Side-chain replacements in a minibinder against a BFN domain-containing protein

The target was a BFN domain-containing protein from Candidatus Marsarchaeota.

Target sequence: MGVLGVYKVNSGNSSDDVVFLVDESNQFVLPIFIGPNEAMSIQLALEGIKTERPITHDLIVNLLDELHVELEKVTIDGIIKNTYIATLYLRDLKADRLIKVDARPSDSIAIALRTGTQIYANSSLKEQMIPKSSLKLPEKDQGEKDDDDIINSPYGV

Starting minibinder: QSRRRREARRLYRRFSREIRRAEGNPAAKRRVREEIIQELEQAPEELQLILLRLFMQLYQPGPPGQ

The predicted pose of the binder on its target:
Amino acid sequence: MGVLGVYKVNSGNSSDDVVFLVDESNQFVLPIFIGPNEAMSIQLALEGIKTERPITHDLIVNLLDELHVELEKVTIDGIIKNTYIATLYLRDLKADRLIKVDARPSDSIAIALRTGTQIYANSSLKEQMIPKSSLKLPEKDQGEKDDDDIINSPYGV
Amino acid sequence: QSRRRREARRLYRRFSREIRRAEGNPAAKRRVREEIIQELEQAPEELQLILLRLFMQLYQPGPPGQ
């Protein structure tokens, strides 16, 4: 799974922040509701923007580096108790030991983007995916480059 | 504007009922999924959010708290 982008999706007087993960074929997307702070963090990572002070996800990455721990992969596992769960697969490089940490999908995506780590989705999530072509975004230009995402203007690019 | 709001309410009432009736029935959930996707493909941009919320309601918890 790649990260297609973060979107603020409006309907009447309401809006939600949604991250779309895209499959390797670039044909299907998995939409995940996220909070506005997590949406901002993911967008900063997508743009490669460094803030004046590290935000929480930058701090986590710095801690992993200092402890000689590598993020090997992230998995989006499904729903447990009405909550989407993700797993961080960490390698302690000194001990050569695998460590699994439960996380919110938003946090795991934010960290994976900062570390260049692959994101996987459990095959049970196939029914929760939508054909990418069924989405009517203001610009259908699906450039994963910096500036193309008009419907999510507060998060830019 | 009022036409779009009436259309959004119609979609919300229809699919909210269908989602509730599909609870615990995987085949019914797949049928509702297909119907929502078909509506998503046909709907104007203004209806995208309500259709996405209905789709996610079928499988996912709401945005607060996750």
């Amino acid at each position: 799974m790649g990260v297609l982008g973060v979107y603020k999706v409006n309907s009447g007087n309401s809006s939600d922040d949604v991250v779309f993960l895209v499959d390797e074929s670039n044909q299907f997307v998995l939409p995940i509701f996220i909070g506005p702070n997590e949406a901002m963090s993911i967008q900063l990572a997508l743009e490669g923007i460094k803030t004046e002070r590290p935000i929480t996800h930058d701090l986590i990455v710095n801690l992993l580096d200092e402890l000689h721990v590598e993020l090997e992969k992230v998995t989006i596992d499904g729903i447990i108790k009405n909550t989407y769960i993700a797993t961080l697969y960490l390698r302690d490089l000194k001990a050569d030991r695998l460590i699994k940490v439960d996380a919110r999908p938003s946090d795991s995506i934010a960290i994976a983007l900062r570390t260049g780590t692959q994101i996987y989705a459990n095959s049970s999530l196939k029914e929760q995916m939508i054909p990418k072509s069924s989405l009517k975004l203001p610009e259908k230009d699906q450039g994963e480059k910096d500036d193309d995402d008009i419907i999510n203007s507060p998060y830019g690019v | 504007q009022s036409r779009r709001r009436r259309e959004a309410r119609r979609l919300y009432r229809r699919f909210s009922r269908e989602i509730r009736r599909a609870e615990g029935n995987p085949a019914a959930k797949r049928r509702v999924r297909e119907e929502i996707i078909q509506e998503l493909e046909q709907a104007p941009e203004e209806l995208q959010l309500i259709l996405l919320r209905l789709f996610m309601q079928l499988y996912q918890p709401g945005p607060p708290g996750q």

All structures and binding effects described here were predicted by computation, and none was measured at the bench.

Round 1 applied L52V+Q60I to the starting design, and the pair was predicted to be advantageous. Binder Leu52, in helix 3, had packed against target Phe20. In a shifted pose, the smaller Val52 also reached target Pro31, Phe33 and Ile130. In the following loop, Gln60 had hydrogen-bonded to target Tyr84 and the Pro31 backbone, whereas Ile60 lay against target Ile79, Asn82 and Tyr84. Binder Leu40 also picked up target Ile130 and Leu135. Broader nonpolar packing probably outweighed the lost hydrogen bonds, although neither replacement could be credited alone. This variant became the incumbent.

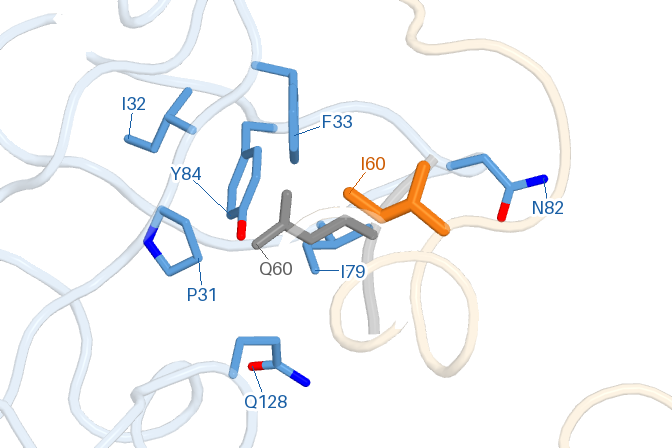
Q60I, with the old side chain in gray, the new one in orange and target residues, including Pro31, Ile79, Asn82 and Tyr84, in blue. Here and below, any dashes link polar atoms that lie close in one sampled model; a bond that most other predictions lack is treated as absent in the text.

Round 2 tried L49V+P64K, which underperformed in silico. Leu49, in binder helix 3, had covered Tyr7, Val9 and Phe20 on the target's strands, but valine kept only Val9. In the binder's tail, Pro64 had rested on target Phe33, while lysine found no lasting partner. Either loss of packing could have been responsible, and both replacements were dropped.

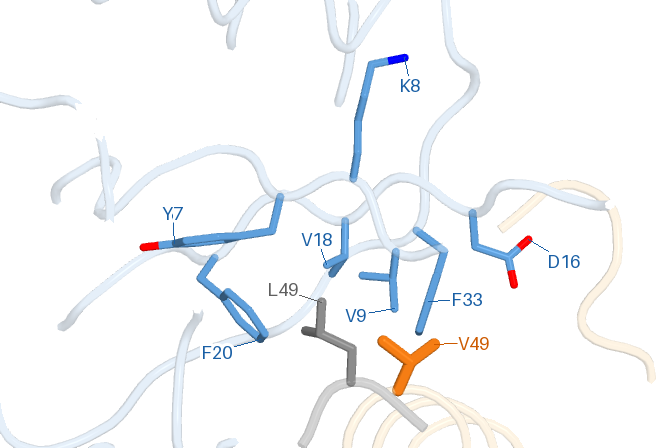
L49V among target Tyr7, Val9, Phe20 and Phe33.

Round 3 introduced E45L, and the predicted effect was negative. Glu45, early in binder helix 3, had lain against target Leu137 and Pro138 and hydrogen-bonded to the Glu139 backbone. Leucine only grazed target Lys136, and binder Leu40 lost target Leu135. Binder Gln48 gained a hydrogen bond to the target Ser134 backbone, but this apparently did not compensate. The exposed backbone of this target loop may have suited a polar partner better, and Glu45 stayed.

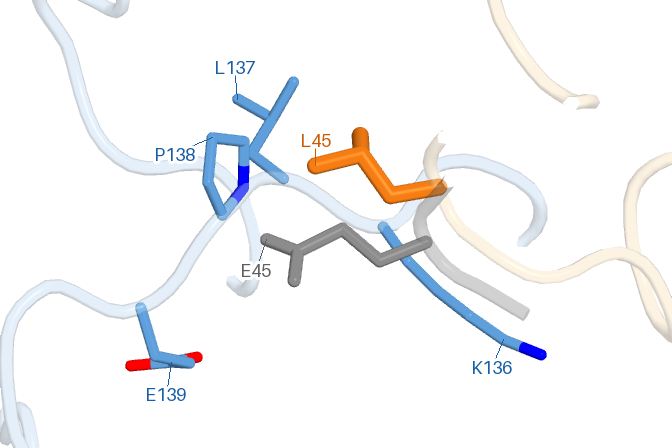
E45L beside target Lys136, Leu137, Pro138 and Glu139.

In round 4, Q66M was predicted to be neutral. The binder's terminal Gln66 had only brushed target Phe33, Ile34, Arg104 and Pro105, and methionine made similarly faint contact with target Asn82. A loosely held chain end probably contributed little with either side chain, and the incumbent stood.

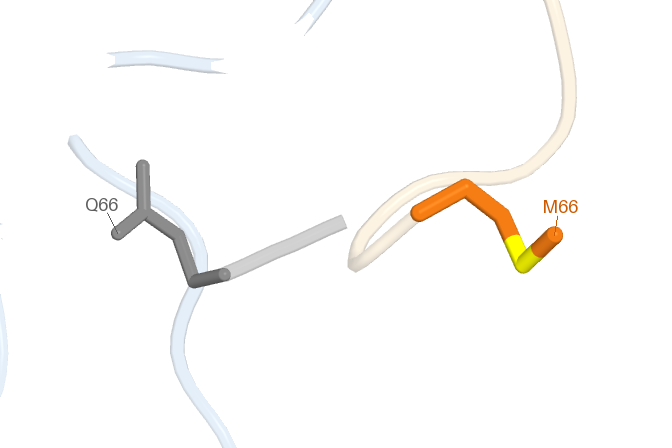
Q66M, with the old binder laid onto the new pose and no target residue near enough to draw.

Round 5 combined S2L+L49V and was disfavored by the calculation. Position 2, in binder helix 1, had no steady contact as serine or leucine. Val49 touched target Val9 and Phe33 but again gave up Tyr7 and Phe20, and binder Glu41 lost its hydrogen bond to target Ser134. The pair was discarded. L49V was the shared feature of rounds 2 and 5, suggesting that valine was too short for this patch, though it was never tested alone.

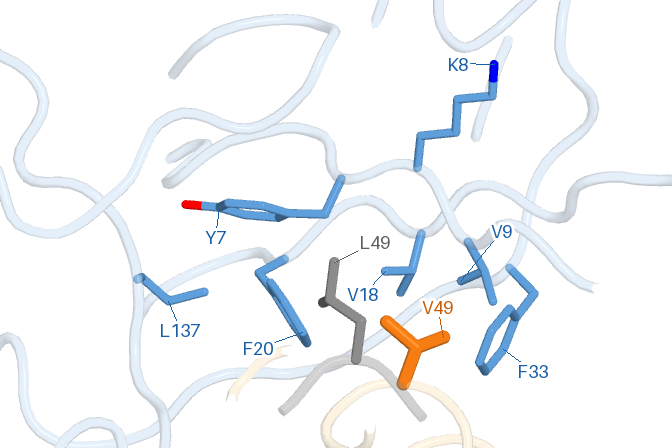
L49V near target Tyr7, Val9, Phe20 and Phe33.

L47M, in round 6, was predicted to be tolerated. Although position 47 sat in binder helix 3 between interface residues, neither leucine nor methionine engaged the target consistently. Exchanging similar nonpolar side chains away from the contact face presumably changed little, and the incumbent was kept.

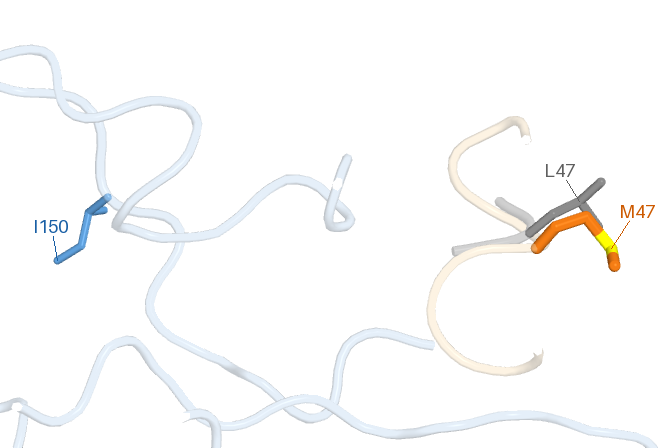
L47M with target Ile150.

Round 7 tested P64R, which made no appreciable difference in silico and was not adopted. The binder's tail lost the packing of Pro64 on target Phe33, and arginine merely skimmed target Asp16 without forming a salt bridge. That the proline could be spared here pointed further toward L49V as the problem in round 2, although arginine was an imperfect stand-in for lysine.

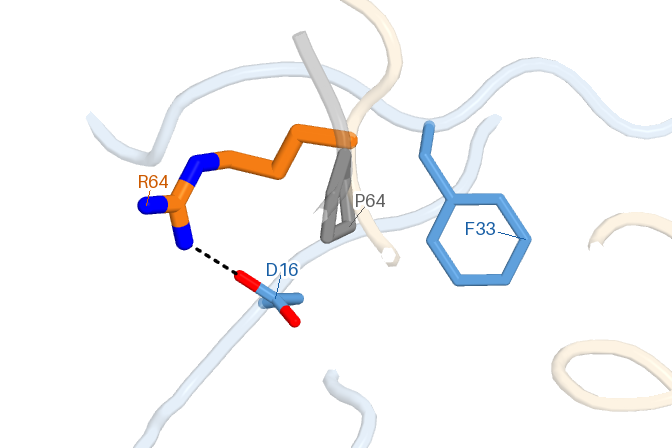
P64R near target Asp16 and Phe33.

For R9L in round 8, the predicted effect was negligible. Position 9 in binder helix 1 held no stable target contact before or after, so losing its charge probably mattered little. Binder Glu45 traded target Pro138 for Lys136. It had also lost Pro138 in rounds 4, 6 and 7, which suggested that this contact was dispensable. The incumbent remained.

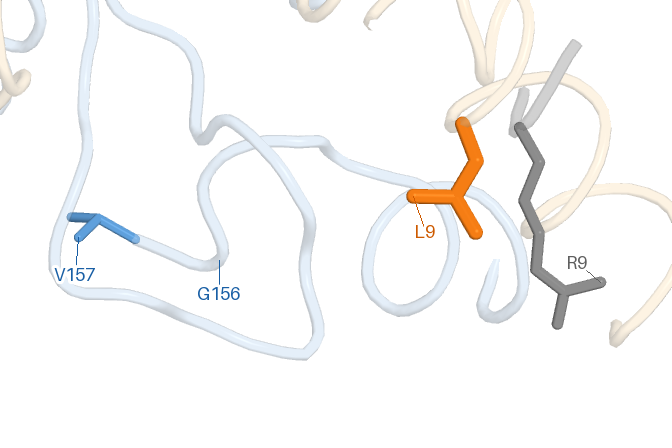
R9L with target Gly156 and Val157.

Round 9 brought A43F, predicted to be severely damaging. Ala43, in the loop between binder helices 2 and 3, had lightly touched target Lys136. The phenylalanine variant yielded no reliable bound arrangement, so its contacts could not be interpreted. A bulky ring may have disturbed the turn or crowded the adjacent target loop. Alanine was retained.

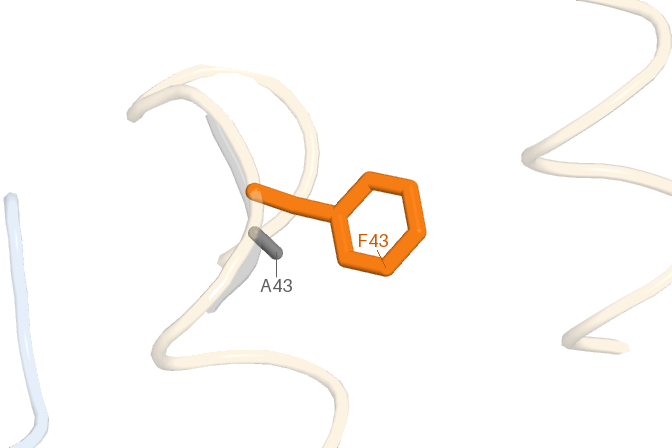
A43F, with the variant laid onto the earlier design's pose and no target residue close enough to show.

Round 10 made the replacement Y12E, which outperformed the incumbent in silico. Tyr12, in binder helix 1, had lacked a steady partner, whereas glutamate hydrogen-bonded to target Ser11. Binder Met56 also left target Tyr84 and gained Val18 and Ile32. A carboxylate is a good acceptor for a serine hydroxyl, so the new bond was a plausible cause, perhaps helped by the repacking of Met56. Y12E was carried forward.

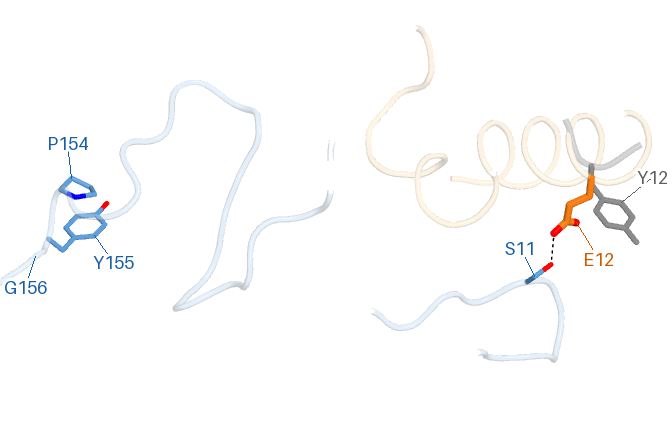
Y12E with target Ser11, Pro154, Tyr155 and Gly156.

In round 11, the calculation was indifferent to I60L. Leucine in this binder loop packed against target Ile79, Asn82 and Tyr84, just as isoleucine had. The site seemed to accept an aliphatic group of this size regardless of its branching, and Ile60 stayed.

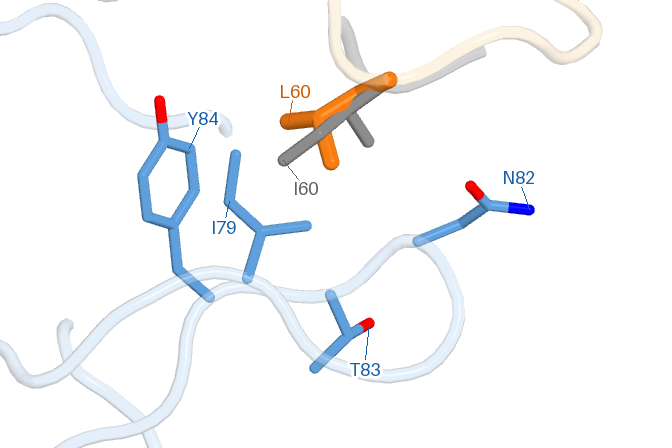
I60L against target Ile79, Asn82, Thr83 and Tyr84.

Y59P followed in round 12 and was predicted to be deleterious. Tyr59, at the end of binder helix 3, had lain against target Glu127 and Gln128. Proline instead met target Ile79 and Asn82 as the pose moved. Binder Ile60 lost target Asn82 and Tyr84, and binder Arg33 lost its bond to the target Met129 backbone, although both gained hydrogen bonds to target Gln128. Proline lacks both the ring's reach and a backbone NH, so it may have removed packing and distorted the helix end together. It was rejected.

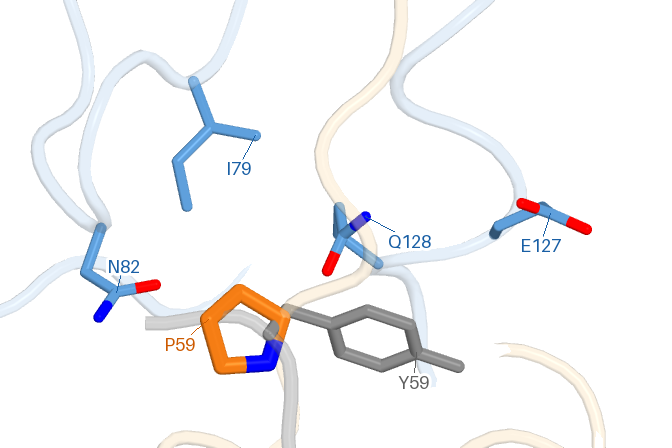
Y59P with target Ile79, Asn82, Glu127 and Gln128.

Round 13 paired R33N+A43I, and the calculation strongly disfavored the combination. Arg33, in binder helix 2, had packed on target Glu127 and hydrogen-bonded to the backbones of Glu127 and Met129, while binder Ala43 had just grazed target Lys136. No trustworthy complex emerged for the variant. Asparagine was probably too short to reproduce the arginine's bonds, and isoleucine added bulk where phenylalanine had already fared poorly. The blame could not be divided, and neither was kept.

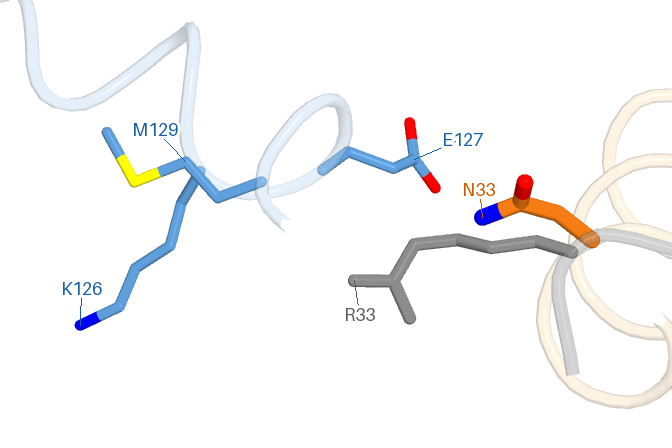
R33N near target Lys126, Glu127 and Met129, with the variant laid onto the earlier design's pose.

Round 14 tried L40M, which was predicted to be beneficial. In binder helix 2, methionine packed against target Ile130 and Leu135, the same partners leucine had used. The contacts therefore did not explain the gain, although a longer, more flexible side chain may have fitted these nonpolar residues more closely. This variant became the incumbent.

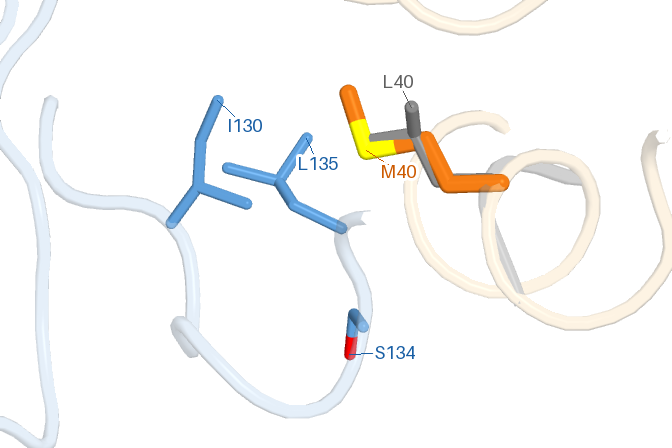
L40M beside target Ile130, Ser134 and Leu135.

Round 15 applied E45L to this newer background, where it underperformed in silico. Here binder Glu45 had only faintly touched target Lys136, Leu137 and Pro138, and leucine actually packed against the latter two. Despite this and some gains elsewhere, binder Glu41 lost its backbone hydrogen bond to target Lys136, and binder Arg53 lost packing on target Val9 and Ser11. Since this Glu45 had no hydrogen bond to lose, the bond seen in round 3 could not explain both results. In each case leucine may have unsettled other parts of the interface. Glutamate was kept.

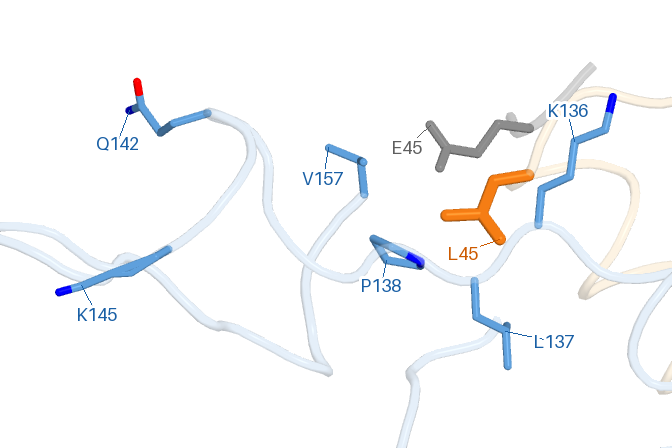
E45L near target Lys136, Leu137 and Pro138.

G65P, in round 16, was predicted to be neutral. Gly65 in the binder's tail had made glancing contact with target Thr83, and proline had no consistent partner. Stiffening this peripheral segment seemed to offer nothing, so the incumbent was unchanged.

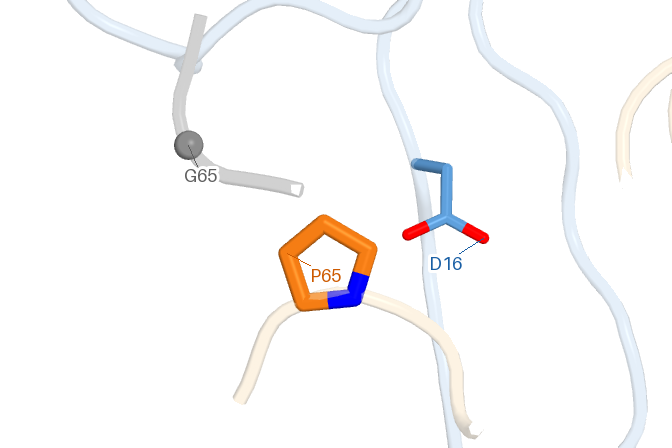
G65P with target Asp16, the old binder laid onto the new pose.

Round 17 reversed a charge with E23R, which was predicted to be tolerated. Neither side chain, in the loop between binder helices 1 and 2, made steady contact with the target, which probably explained the indifference. Binder Pro64 gained target Asp16, while binder Met40 and Gln48 lost target Leu135, with no evident net effect. The replacement was not retained.

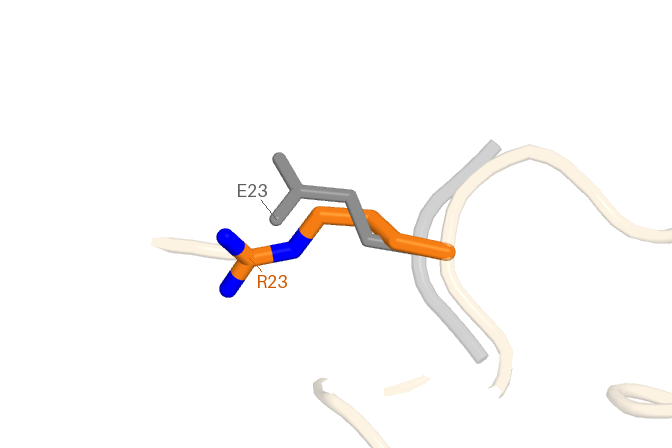
E23R, with no target residue within drawing range.

Round 18 tested F55A, and the predicted effect was strongly negative. Phe55, in binder helix 3, had packed against target Gln128, Met129 and Ile130, whereas alanine scarcely reached Ile130. The pose shifted, and binder Arg33 again swapped its bond to the target Met129 backbone for one to Gln128. Binder Gln48 and Arg53 lost packing on target Leu135 and Val9, respectively. The ring probably both filled space and helped hold the binder in register, and Phe55 stayed.

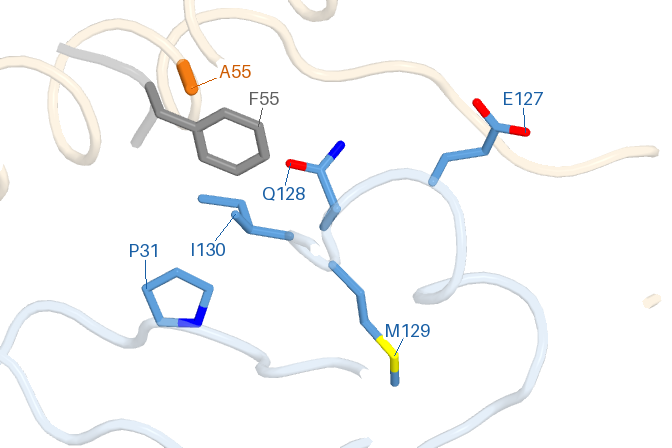
F55A among target Pro31, Glu127, Gln128, Met129 and Ile130.

The best design overall was the incumbent from round 14, carrying Y12E+L40M+L52V+Q60I. It was predicted to be far better than the starting design, with a confidently modelled interface.

Final minibinder: QSRRRREARRLERRFSREIRRAEGNPAAKRRVREEIIQEMEQAPEELQLILVRLFMQLYIPGPPGQ

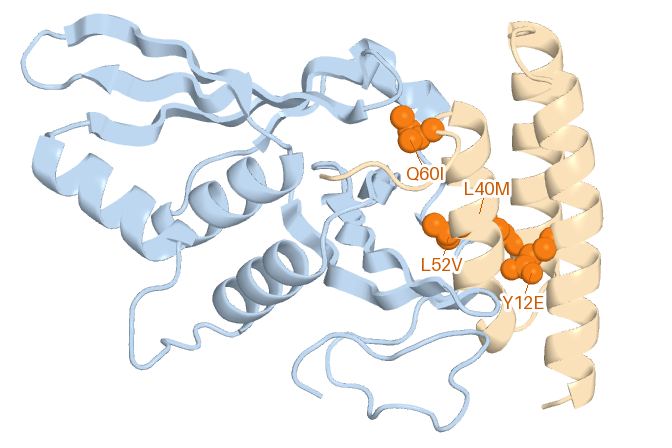
The final complex, with the target in pale blue, the binder in pale orange and side chains that differ from the start as orange spheres.

The predictions favored a nonpolar face on binder helix 3 against the target's strands: Leu49 on target Tyr7, Val9 and Phe20, Val52 on Phe20, Pro31 and Ile130, and Met56 on Val18, Pro31, Ile32 and Phe33. Beside these, they favored large aromatic side chains at binder positions 55 and 59 along target Glu127 to Ile130, methionine at 40 against target Ile130 and Leu135, and isoleucine or leucine at 60 against target Ile79, Asn82 and Tyr84.

Around that core, the preferred models used polar contacts. Binder Glu12 bonded to target Ser11, Arg53 to target Ser11 and Asp16, Arg33 to the target Glu127 and Met129 backbones, and Glu41, Ala43 and Gln48 to target Lys136. Of these, only position 12 was varied alone with its bond gained as a result, so the others' importance was largely inferred from the structures.

The calculations argued against alanine at binder position 55, bulk at 43, proline at 59, leucine at 45 and, less certainly, shorter side chains at 49 and 33. Single replacements at 9, 23, 47 and 64 to 66 left predicted binding about where it was.